# Nanobody mutations on a cupin from Corynebacterium

Target, a cupin from Corynebacterium: MDNLDTKARDLLAKAINSAHGRAAKIIINEGHLRQTAIALAKGTETSEHNAPKCESVLVLMGEIAIGDAIVGEGEFFVPDADRRTVTANEHSVYLLTTVV

Starting binder, a nanobody, numbered sequentially along the chain shown: QVQLVESGGGLVQAGGSLRLSCAASGIVSSISSRGWYRQAPGKERELVAGIMFRFNFIYYADSVKGRFTISRDNAKNTVYLQMNSLKPEDTAVYYCAAGLRRRPPRDYWGQGTQVTVSS

A model of the two together, with the target as the first chain:
Amino acid sequence: MDNLDTKARDLLAKAINSAHGRAAKIIINEGHLRQTAIALAKGTETSEHNAPKCESVLVLMGEIAIGDAIVGEGEFFVPDADRRTVTANEHSVYLLTTVV
Amino acid sequence: QVQLVESGGGLVQAGGSLRLSCAASGIVSSISSRGWYRQAPGKERELVAGIMFRFNFIYYADSVKGRFTISRDNAKNTVYLQMNSLKPEDTAVYYCAAGLRRRPPRDYWGQGTQVTVSS
Repeated sequence: MDNLDTKARDLLAKAINSAHGRAAKIIINEGHLRQTAIALAKGTETSEHNAPKCESVLVLMGEIAIGDAIVGEGEFFVPDADRRTVTANEHSVYLLTTVV
Repeated sequence: QVQLVESGGGLVQAGGSLRLSCAASGIVSSISSRGWYRQAPGKERELVAGIMFRFNFIYYADSVKGRFTISRDNAKNTVYLQMNSLKPEDTAVYYCAAGLRRRPPRDYWGQGTQVTVSS
């Protein structure tokens, strides 16, 4: 059994020390289900993703902006099919769930 | 409004220690994070250490990990940076920062304190 809290903290520390302010780790990759933890240092902006249509976002730490939506810790969000920019308003970790 | 005041900088020989303090005043109840940054001449400002309060998550730049320790005293609204085993490359102006949880996000910075490490 993996400890998601420990993985999130480690990933965020890695992102904070990264030149681009981002780190990612696949947590689950089972059949068509993929869950990826993404950490962003405060102020980091990611470009639109080439993402599958069935994405969902759960913020584990911090706060992110996805398009016009603000998603904070413990909040669950299903983005539109449109590609969106993700910006970290605070040091953040979110769990991205996709169907691949 | 948040005001941040650093103190404790100075001149120290390599291998020595210094302790920086950063006192916060004003609307401190909305502070969600505190941190230390530094800027050497001709270089970009870089992270040194920080705390996210809600998670009690403490993080360090790789270059200072094991030598520097960030801590806080909530009663005094003060964060500290204990700097041990100082090296000449640690020479910089050290700034403390506070992040506020609000929309839009706001960061506040102190005026900076000089740390000089001689060989």

Structures and effects alike are computed from modelled complexes, and no experiment has confirmed any of them.

## Round 1: R54H and Y59I

Both residues sit in CDR2 of the starting binder, the first parent. Arg54 packs against the target's Glu73, in a loop, and forms a salt bridge with it. Tyr59 packs on the target's Ile16 and His91 and hydrogen-bonds to His91. What happens when Arg54 becomes histidine and Tyr59 becomes isoleucine?

Prediction: The pair is computed to be strongly unfavorable, so the parent stays. Neither new side chain settles into a reliable position. Isoleucine has no polar group to replace tyrosine's hydrogen bond, which may contribute, but the pair cannot show which mutation does the damage.

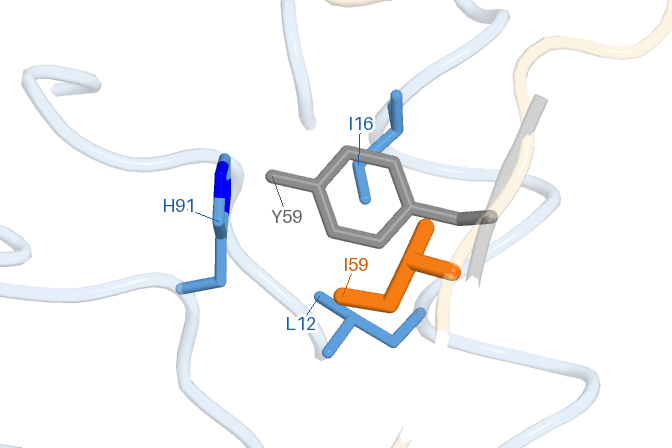
Close-up of Y59I, with the old side chain in gray, the new one in orange and the target's Leu12, Ile16 and His91 in blue. The close-ups each come from a single predicted structure, whose polar contacts are dashed; a bond that most other predictions lack is treated as absent in the text.

## Round 2: S33L and M52G

In the parent, Ser33 in CDR1 makes only slight contact with the target's Glu90. Met52 in CDR2 packs on the neighboring His91. Can the binder take a greasy leucine at 33 while giving up the whole side chain at 52?

Prediction: Together the mutations are predicted to be very harmful, and the parent is kept. The model gives no dependable placement for either residue. Glycine has no side chain with which to cover His91, a plausible part of the loss, though leucine near the acidic Glu90 could matter as well.

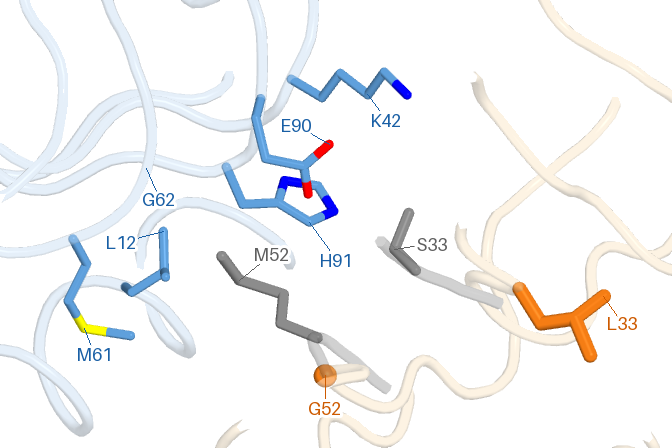
Close-up of M52G and S33L, laid onto the earlier design's pose, with the target's Leu12, Lys42, Met61, Gly62, Glu90 and His91.

## Round 3: M52L

Here Met52 changes alone. Its side chain packs on the target's His91, and leucine is also greasy and of similar size. Is that likeness enough?

Prediction: M52L is computed to be unfavorable, though less severely than the pairs before it. The parent remains in place. Leucine's position is uncertain in the model, so its contacts cannot be read with any trust. The chemistry of the swap is mild, and nothing in the contacts explains the result.

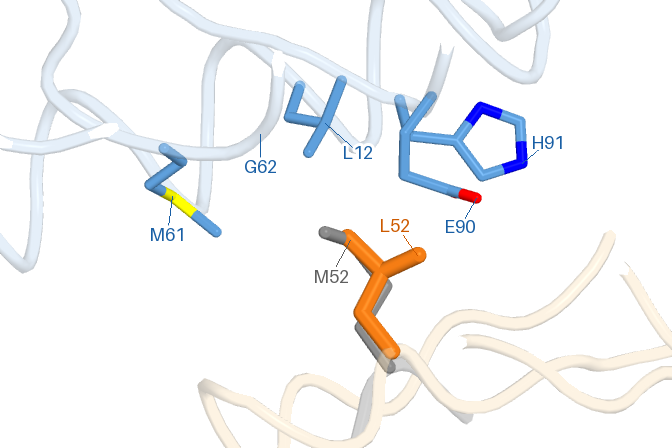
Close-up of M52L, with the target's Leu12, Met61, Gly62, Glu90 and His91.

## Round 4: Y59L

Tyr59 lies between the target's helix residue Ile16 and loop residue His91, packing on both and hydrogen-bonding to the histidine. Leucine can offer grease but no hydroxyl. How much does the binder depend on the tyrosine?

Prediction: This single mutation is predicted to be severely harmful, and it is not carried forward. Leucine finds no trustworthy position. A likely reason is that it has neither the aromatic ring nor the polar group that tyrosine brings to His91.

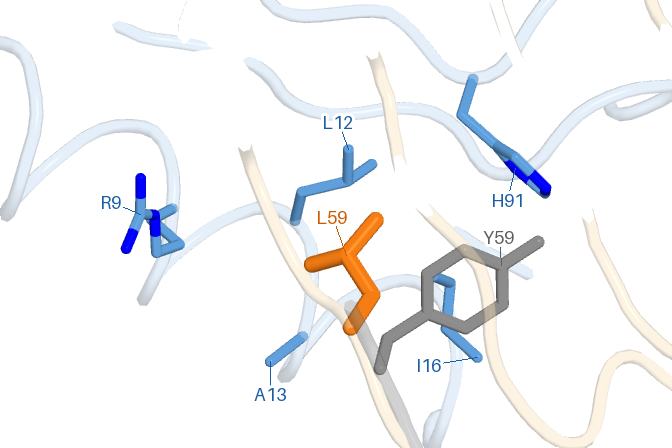
Close-up of Y59L, with the target's Arg9, Leu12, Ala13, Ile16 and His91.

## Round 5: R103L

Arg103, in CDR3, packs on the target's Ile70, a strand residue. Would a purely greasy side chain be a better partner for isoleucine?

Prediction: No; R103L is computed to be unfavorable, and the parent is unchanged. The new leucine still packs on Ile70, so the listed contact survives while the overall prediction drops. The contacts offer no explanation. Matching grease with grease is evidently not the whole story at this position.

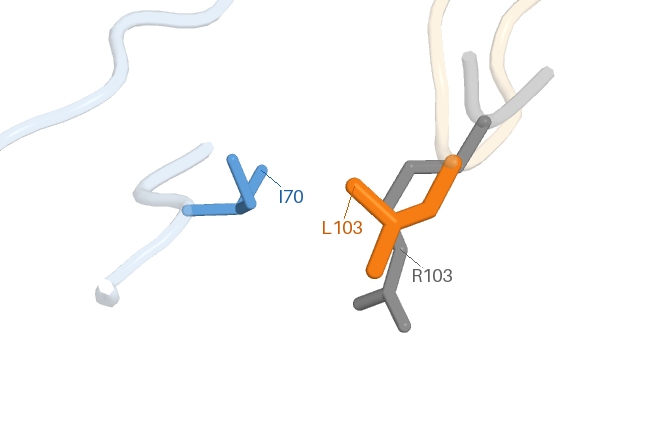
Close-up of R103L, with the target's Ile70.

## Round 6: F57V

Phe57 in CDR2 packs on four target residues: Arg9, Leu12 and Ala13 from a helix, and Met61 from a strand. Valine is greasy too, but smaller and without a ring. Can it fill the same space?

Prediction: F57V is predicted to be very harmful, leaving the parent as it was. The model cannot place valine with confidence. The probable cause is size, since valine is too small to cover everything that phenylalanine touches.

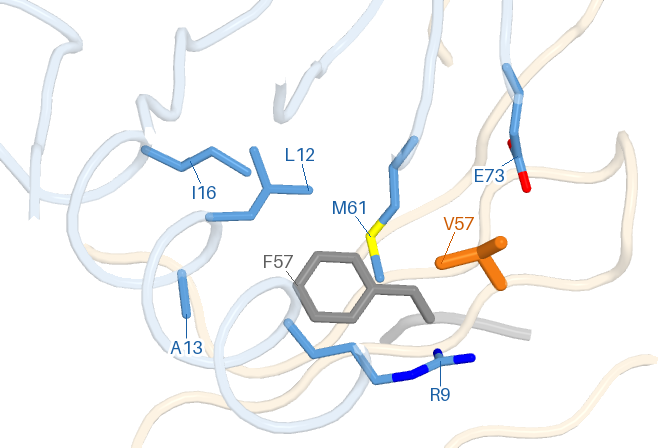
Close-up of F57V, with the target's Arg9, Leu12, Ala13, Ile16, Met61 and Glu73.

## Round 7: F57G

The same phenylalanine is now cut back to glycine, which removes every side-chain contact with the target's Arg9, Leu12, Ala13 and Met61. What does the binder look like without any side chain here?

Prediction: The mutation is computed to be strongly unfavorable and is dropped. Residue 57 no longer has a well-defined place against the target. The simplest inference is that this greasy patch needs a side chain to cover it, and glycine has none to give.

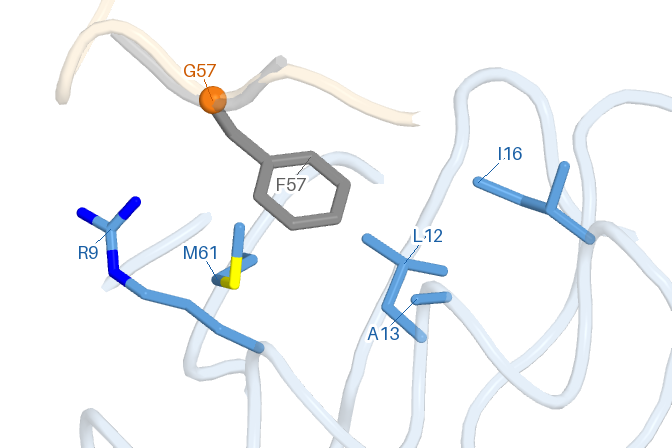
Close-up of F57G, laid onto the earlier design's pose, with the target's Arg9, Leu12, Ala13, Ile16 and Met61.

## Round 8: Y59G and P105R

Tyr59 contacts the target's Ile16 and His91, as before. Pro105, in CDR3, packs on the target's loop residue Asn89. What follows if the tyrosine is stripped to glycine while the proline becomes a long, charged arginine?

Prediction: The combination is predicted to be severely harmful, so the parent holds. Neither residue keeps a reliable position. Losing the tyrosine side chain is a reasonable suspect, given how poorly Y59L fares on its own, but the arginine's share remains unknown.

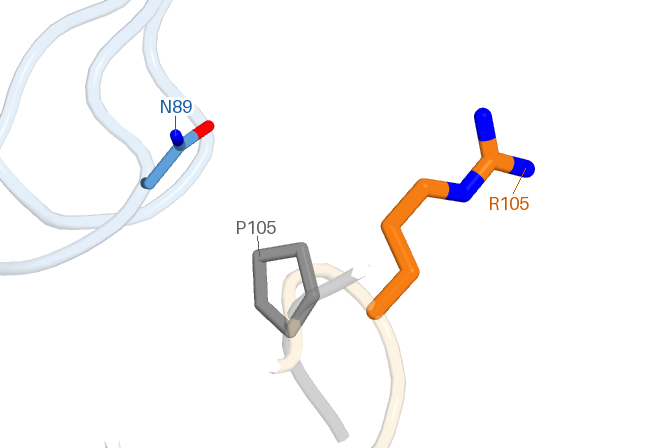
Close-up of P105R, laid onto the earlier design's pose, with the target's Asn89.

## Round 9: F57Y and R101Y

Tyrosine keeps the ring of Phe57 and adds a hydroxyl, facing the target's Arg9, Leu12, Ala13 and Met61. In CDR3, Arg101 forms a salt bridge with the target's Glu73, and tyrosine would remove that positive charge. Does the pair hold together?

Prediction: It is computed to be strongly unfavorable, and neither mutation is retained. Both tyrosines lack a confident placement. The added hydroxyl may sit poorly in a mostly greasy patch, but the lost charge at 101 is an equally open explanation.

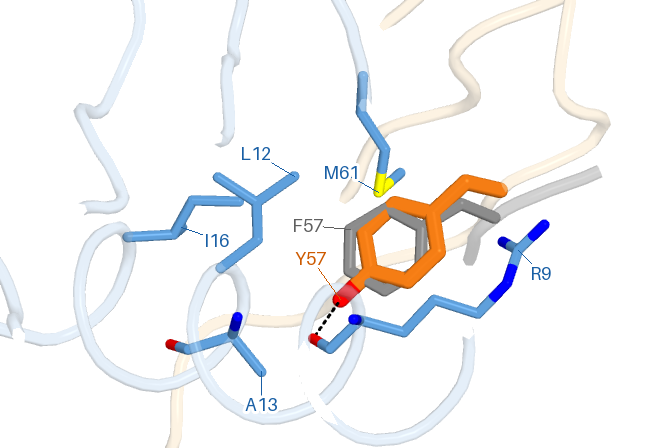
Close-up of F57Y, with the target's Arg9, Leu12, Ala13, Ile16 and Met61.

## Round 10: F55G

Phe55 in CDR2 does two things in the parent. Its backbone hydrogen-bonds to the target's Arg9, and its ring packs on the target's Met61 and Glu73. Glycine keeps the backbone but discards the ring. Which matters more?

Prediction: F55G is predicted to be harmful, to a moderate degree, and the parent stays. The backbone bond to Arg9 survives, and binder Ser33 gains a hydrogen bond to the target's Glu90, while Phe57 loses its packing on Ala13. Glycine's extra flexibility may loosen this loop.

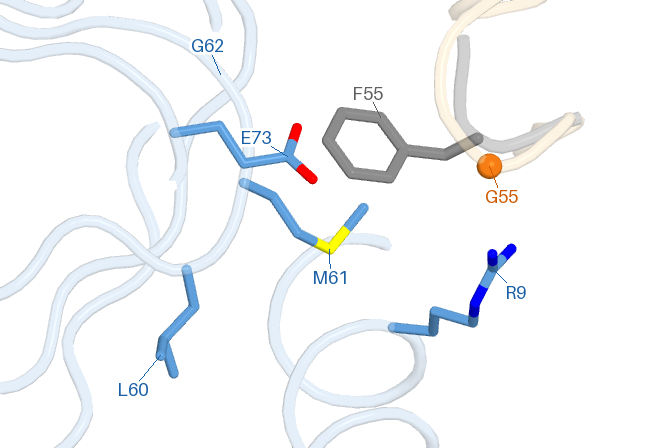
Close-up of F55G, with the target's Arg9, Leu60, Met61, Gly62 and Glu73.

## Round 11: R101K

Arg101 in CDR3 forms a salt bridge with the target's Glu73. Lysine carries the same positive charge on a different side chain. Is one as good as the other?

Prediction: R101K is computed to be neutral, neither a gain nor a clear loss, and it is not adopted. The salt bridge disappears, and lysine makes only a glancing contact with the target's Glu90. The inference is that the bridge to Glu73 adds little here, or that keeping a positive charge is enough.

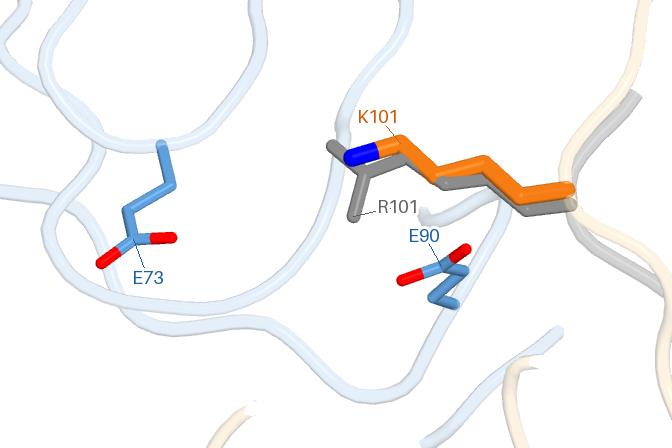
Close-up of R101K, with the target's Glu73 and Glu90.

## Round 12: F55I and D107T

Phe55 offers its backbone to the target's Arg9 and its ring to Met61 and Glu73. Asp107, in CDR3, forms a salt bridge with the target's loop residue Lys42. Can isoleucine and uncharged threonine stand in for them?

Prediction: The pair is predicted to be very harmful, and the parent continues. Neither replacement is placed reliably. Threonine cannot form a salt bridge with Lys42, which may account for part of the loss, but the two mutations are not separated.

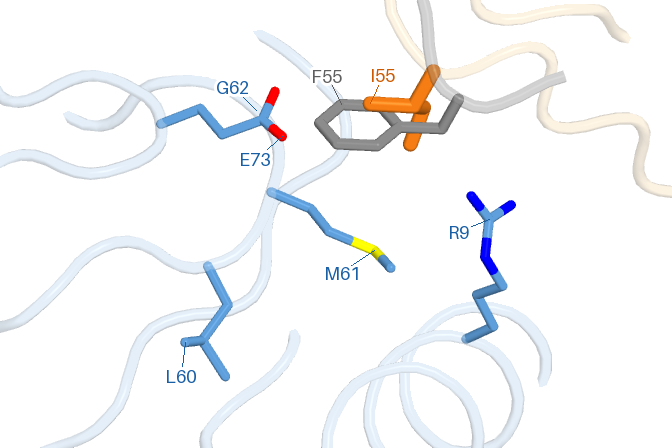
Close-up of F55I, with the target's Arg9, Leu60, Met61, Gly62 and Glu73.

## Round 13: M52L and P105G

M52L returns, now with a partner. Met52 packs on the target's His91, and Pro105 packs on Asn89. Does trimming the proline to glycine change the outlook for leucine?

Prediction: The pair is computed to be favorable and becomes the new parent. Leu52 now packs on the target's Glu90 and His91, while Gly105 has no lasting contact. Ser33 gains a hydrogen bond to Glu90. Arg102 gains two: its backbone bonds to Glu63, and its side chain bonds to the backbone of Ile70. Since M52L alone is unfavorable, the partner or the combination seems to matter, perhaps because glycine gives CDR3 more freedom.

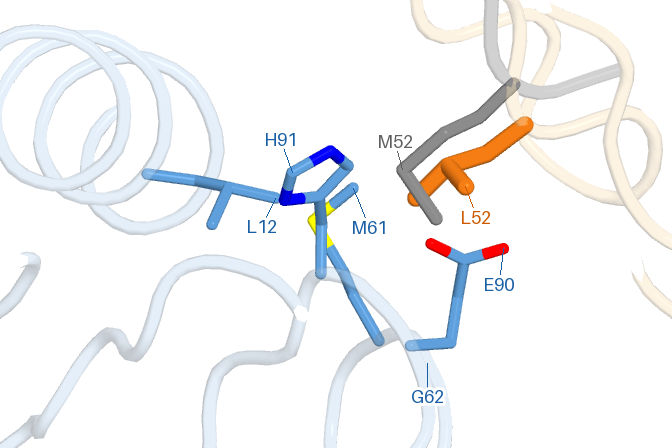
Close-up of M52L, with the target's Leu12, Met61, Gly62, Glu90 and His91.

## Round 14: R34M and I58L

Neither Arg34 in CDR1 nor Ile58 in CDR2 has a steady contact with the target in the new parent. Can changing residues away from the contact surface make any difference?

Prediction: Together, R34M and I58L are predicted to be helpful, and both are carried forward. The new residues do not touch the target steadily either. Elsewhere, the side chain of binder Asp62 gains a hydrogen bond to the target's Asn17. Any effect is presumably indirect, and the contacts do not show how it arises or which mutation supplies it.

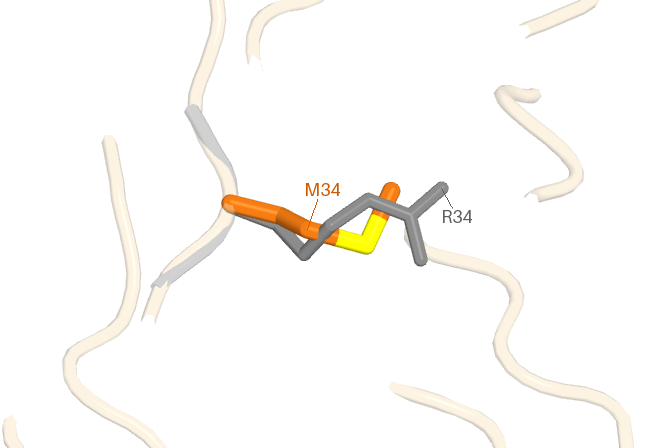
Close-up of R34M, where no target residue is close enough to be drawn.

## Round 15: R101H and D107M

In the current parent, Arg101 only grazes the target's Glu63, whereas Asp107 still holds its salt bridge with Lys42. What if histidine and methionine take their places?

Prediction: The double mutation is computed to be strongly unfavorable, and the parent is retained. Both new side chains lack a dependable position. Methionine has no charge with which to answer Lys42, a likely contributor, although R101H cannot be cleared of blame.

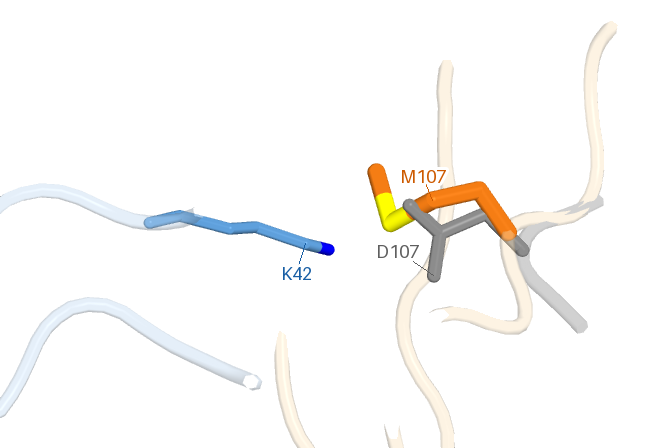
Close-up of D107M, laid onto the earlier design's pose, with the target's Lys42.

## Round 16: F55S

Position 55 comes up again in the updated parent. The backbone of Phe55 bonds to the target's Arg9, and its ring packs on Leu60, Met61 and Glu73. Serine is small and polar. What does the exchange do?

Prediction: F55S is predicted to be helpful and becomes the new parent. The backbone bond to Arg9 remains, the ring's packing is gone, and binder Arg54 loses its salt bridge with Glu73. The contact list alone would not suggest a gain. Perhaps a small polar residue suits this partly charged edge better than a large greasy ring.

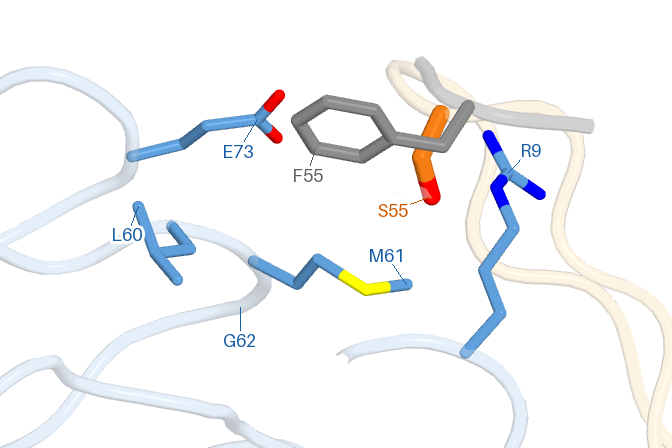
Close-up of F55S, with the target's Arg9, Leu60, Met61, Gly62 and Glu73.

## Round 17: S55R and P104G

Ser55 now contacts the target only through its backbone bond to Arg9. Pro104, in CDR3, packs on the target's Ile70 and Asn89. Can a long, charged side chain at 55 reach more of the target while glycine replaces the proline?

Prediction: The pair is computed to be unfavorable, and the parent stands. Arg55 forms salt bridges with the target's Asp5 and Glu73, bonds to the backbone of Leu60, and packs on Met61 and Glu73, with its backbone bond to Arg9 intact. Gly104 keeps only faint contact with Ile70 and Asn89. Arg55 also places a positive charge near the target's Arg9, and that repulsion may offset some of the new contacts.

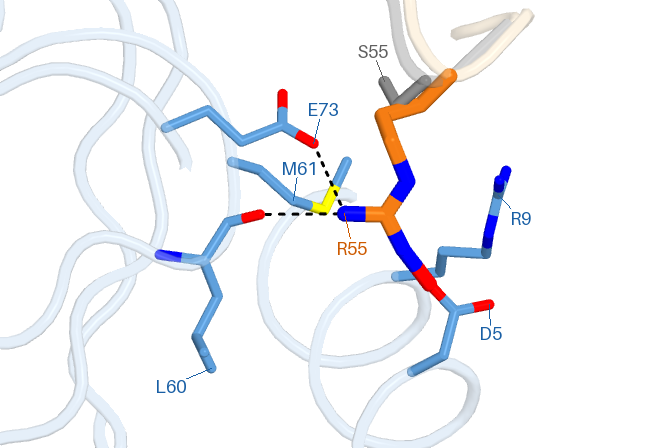
Close-up of S55R, with the target's Asp5, Arg9, Leu60, Met61 and Glu73.

## The final design

The best design overall is the parent from the F55S round. It carries R34M, M52L, F55S, I58L and P105G, and is predicted to be a large improvement on the starting binder.

Final binder: QVQLVESGGGLVQAGGSLRLSCAASGIVSSISSMGWYRQAPGKERELVAGILFRSNFLYYADSVKGRFTISRDNAKNTVYLQMNSLKPEDTAVYYCAAGLRRRPGRDYWGQGTQVTVSS

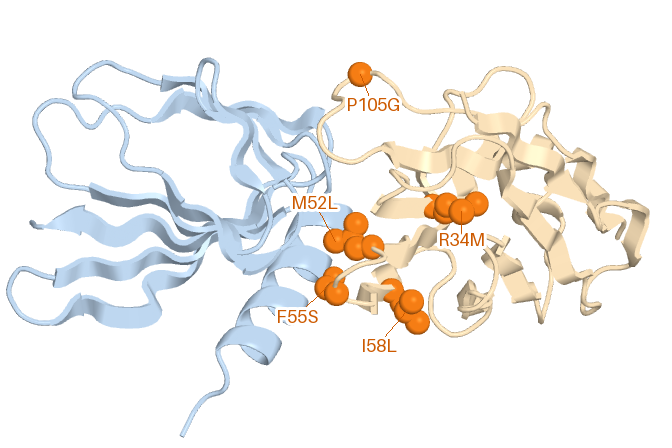
The whole final complex, with the target in pale blue, the binder in pale orange and the side chains that differ from the start as orange spheres.

## What this target wants from a binder

The predictions favor a large aromatic residue at 57, set against the target's Arg9, Leu12, Ala13 and Met61. Valine and glycine both fail there by a wide margin, and tyrosine fails alongside R101Y. They also favor tyrosine at 59, which joins packing on Ile16 and His91 with a hydrogen bond. Leucine alone is a poor substitute, and isoleucine and glycine do badly in pairs.

At 107, keep the negative charge that faces Lys42. Both uncharged replacements appear in strongly unfavorable pairs, so this advice is likely but not isolated. At 101, lysine is harmless, while tyrosine and histidine occur only in poor pairs. At 103, arginine is preferred to leucine for reasons the contacts do not reveal.

Position 55 favors a small polar serine in the later parent. Glycine is unfavorable in the earlier one, and isoleucine and arginine do poorly in company. At 52, leucine is favored only together with glycine at 105, so the two are best treated as a set.

The backbones of Tyr60 and Asp62 hydrogen-bond to the target's Asn17, and Arg102 reaches Glu63, Ile70 and Glu75. These residues are never mutated here, so their importance is inferred from contacts alone. Above all, avoid judging a mutation by its contact count: F55S loses contacts and is predicted to help, while S55R with P104G gains several and is predicted to harm.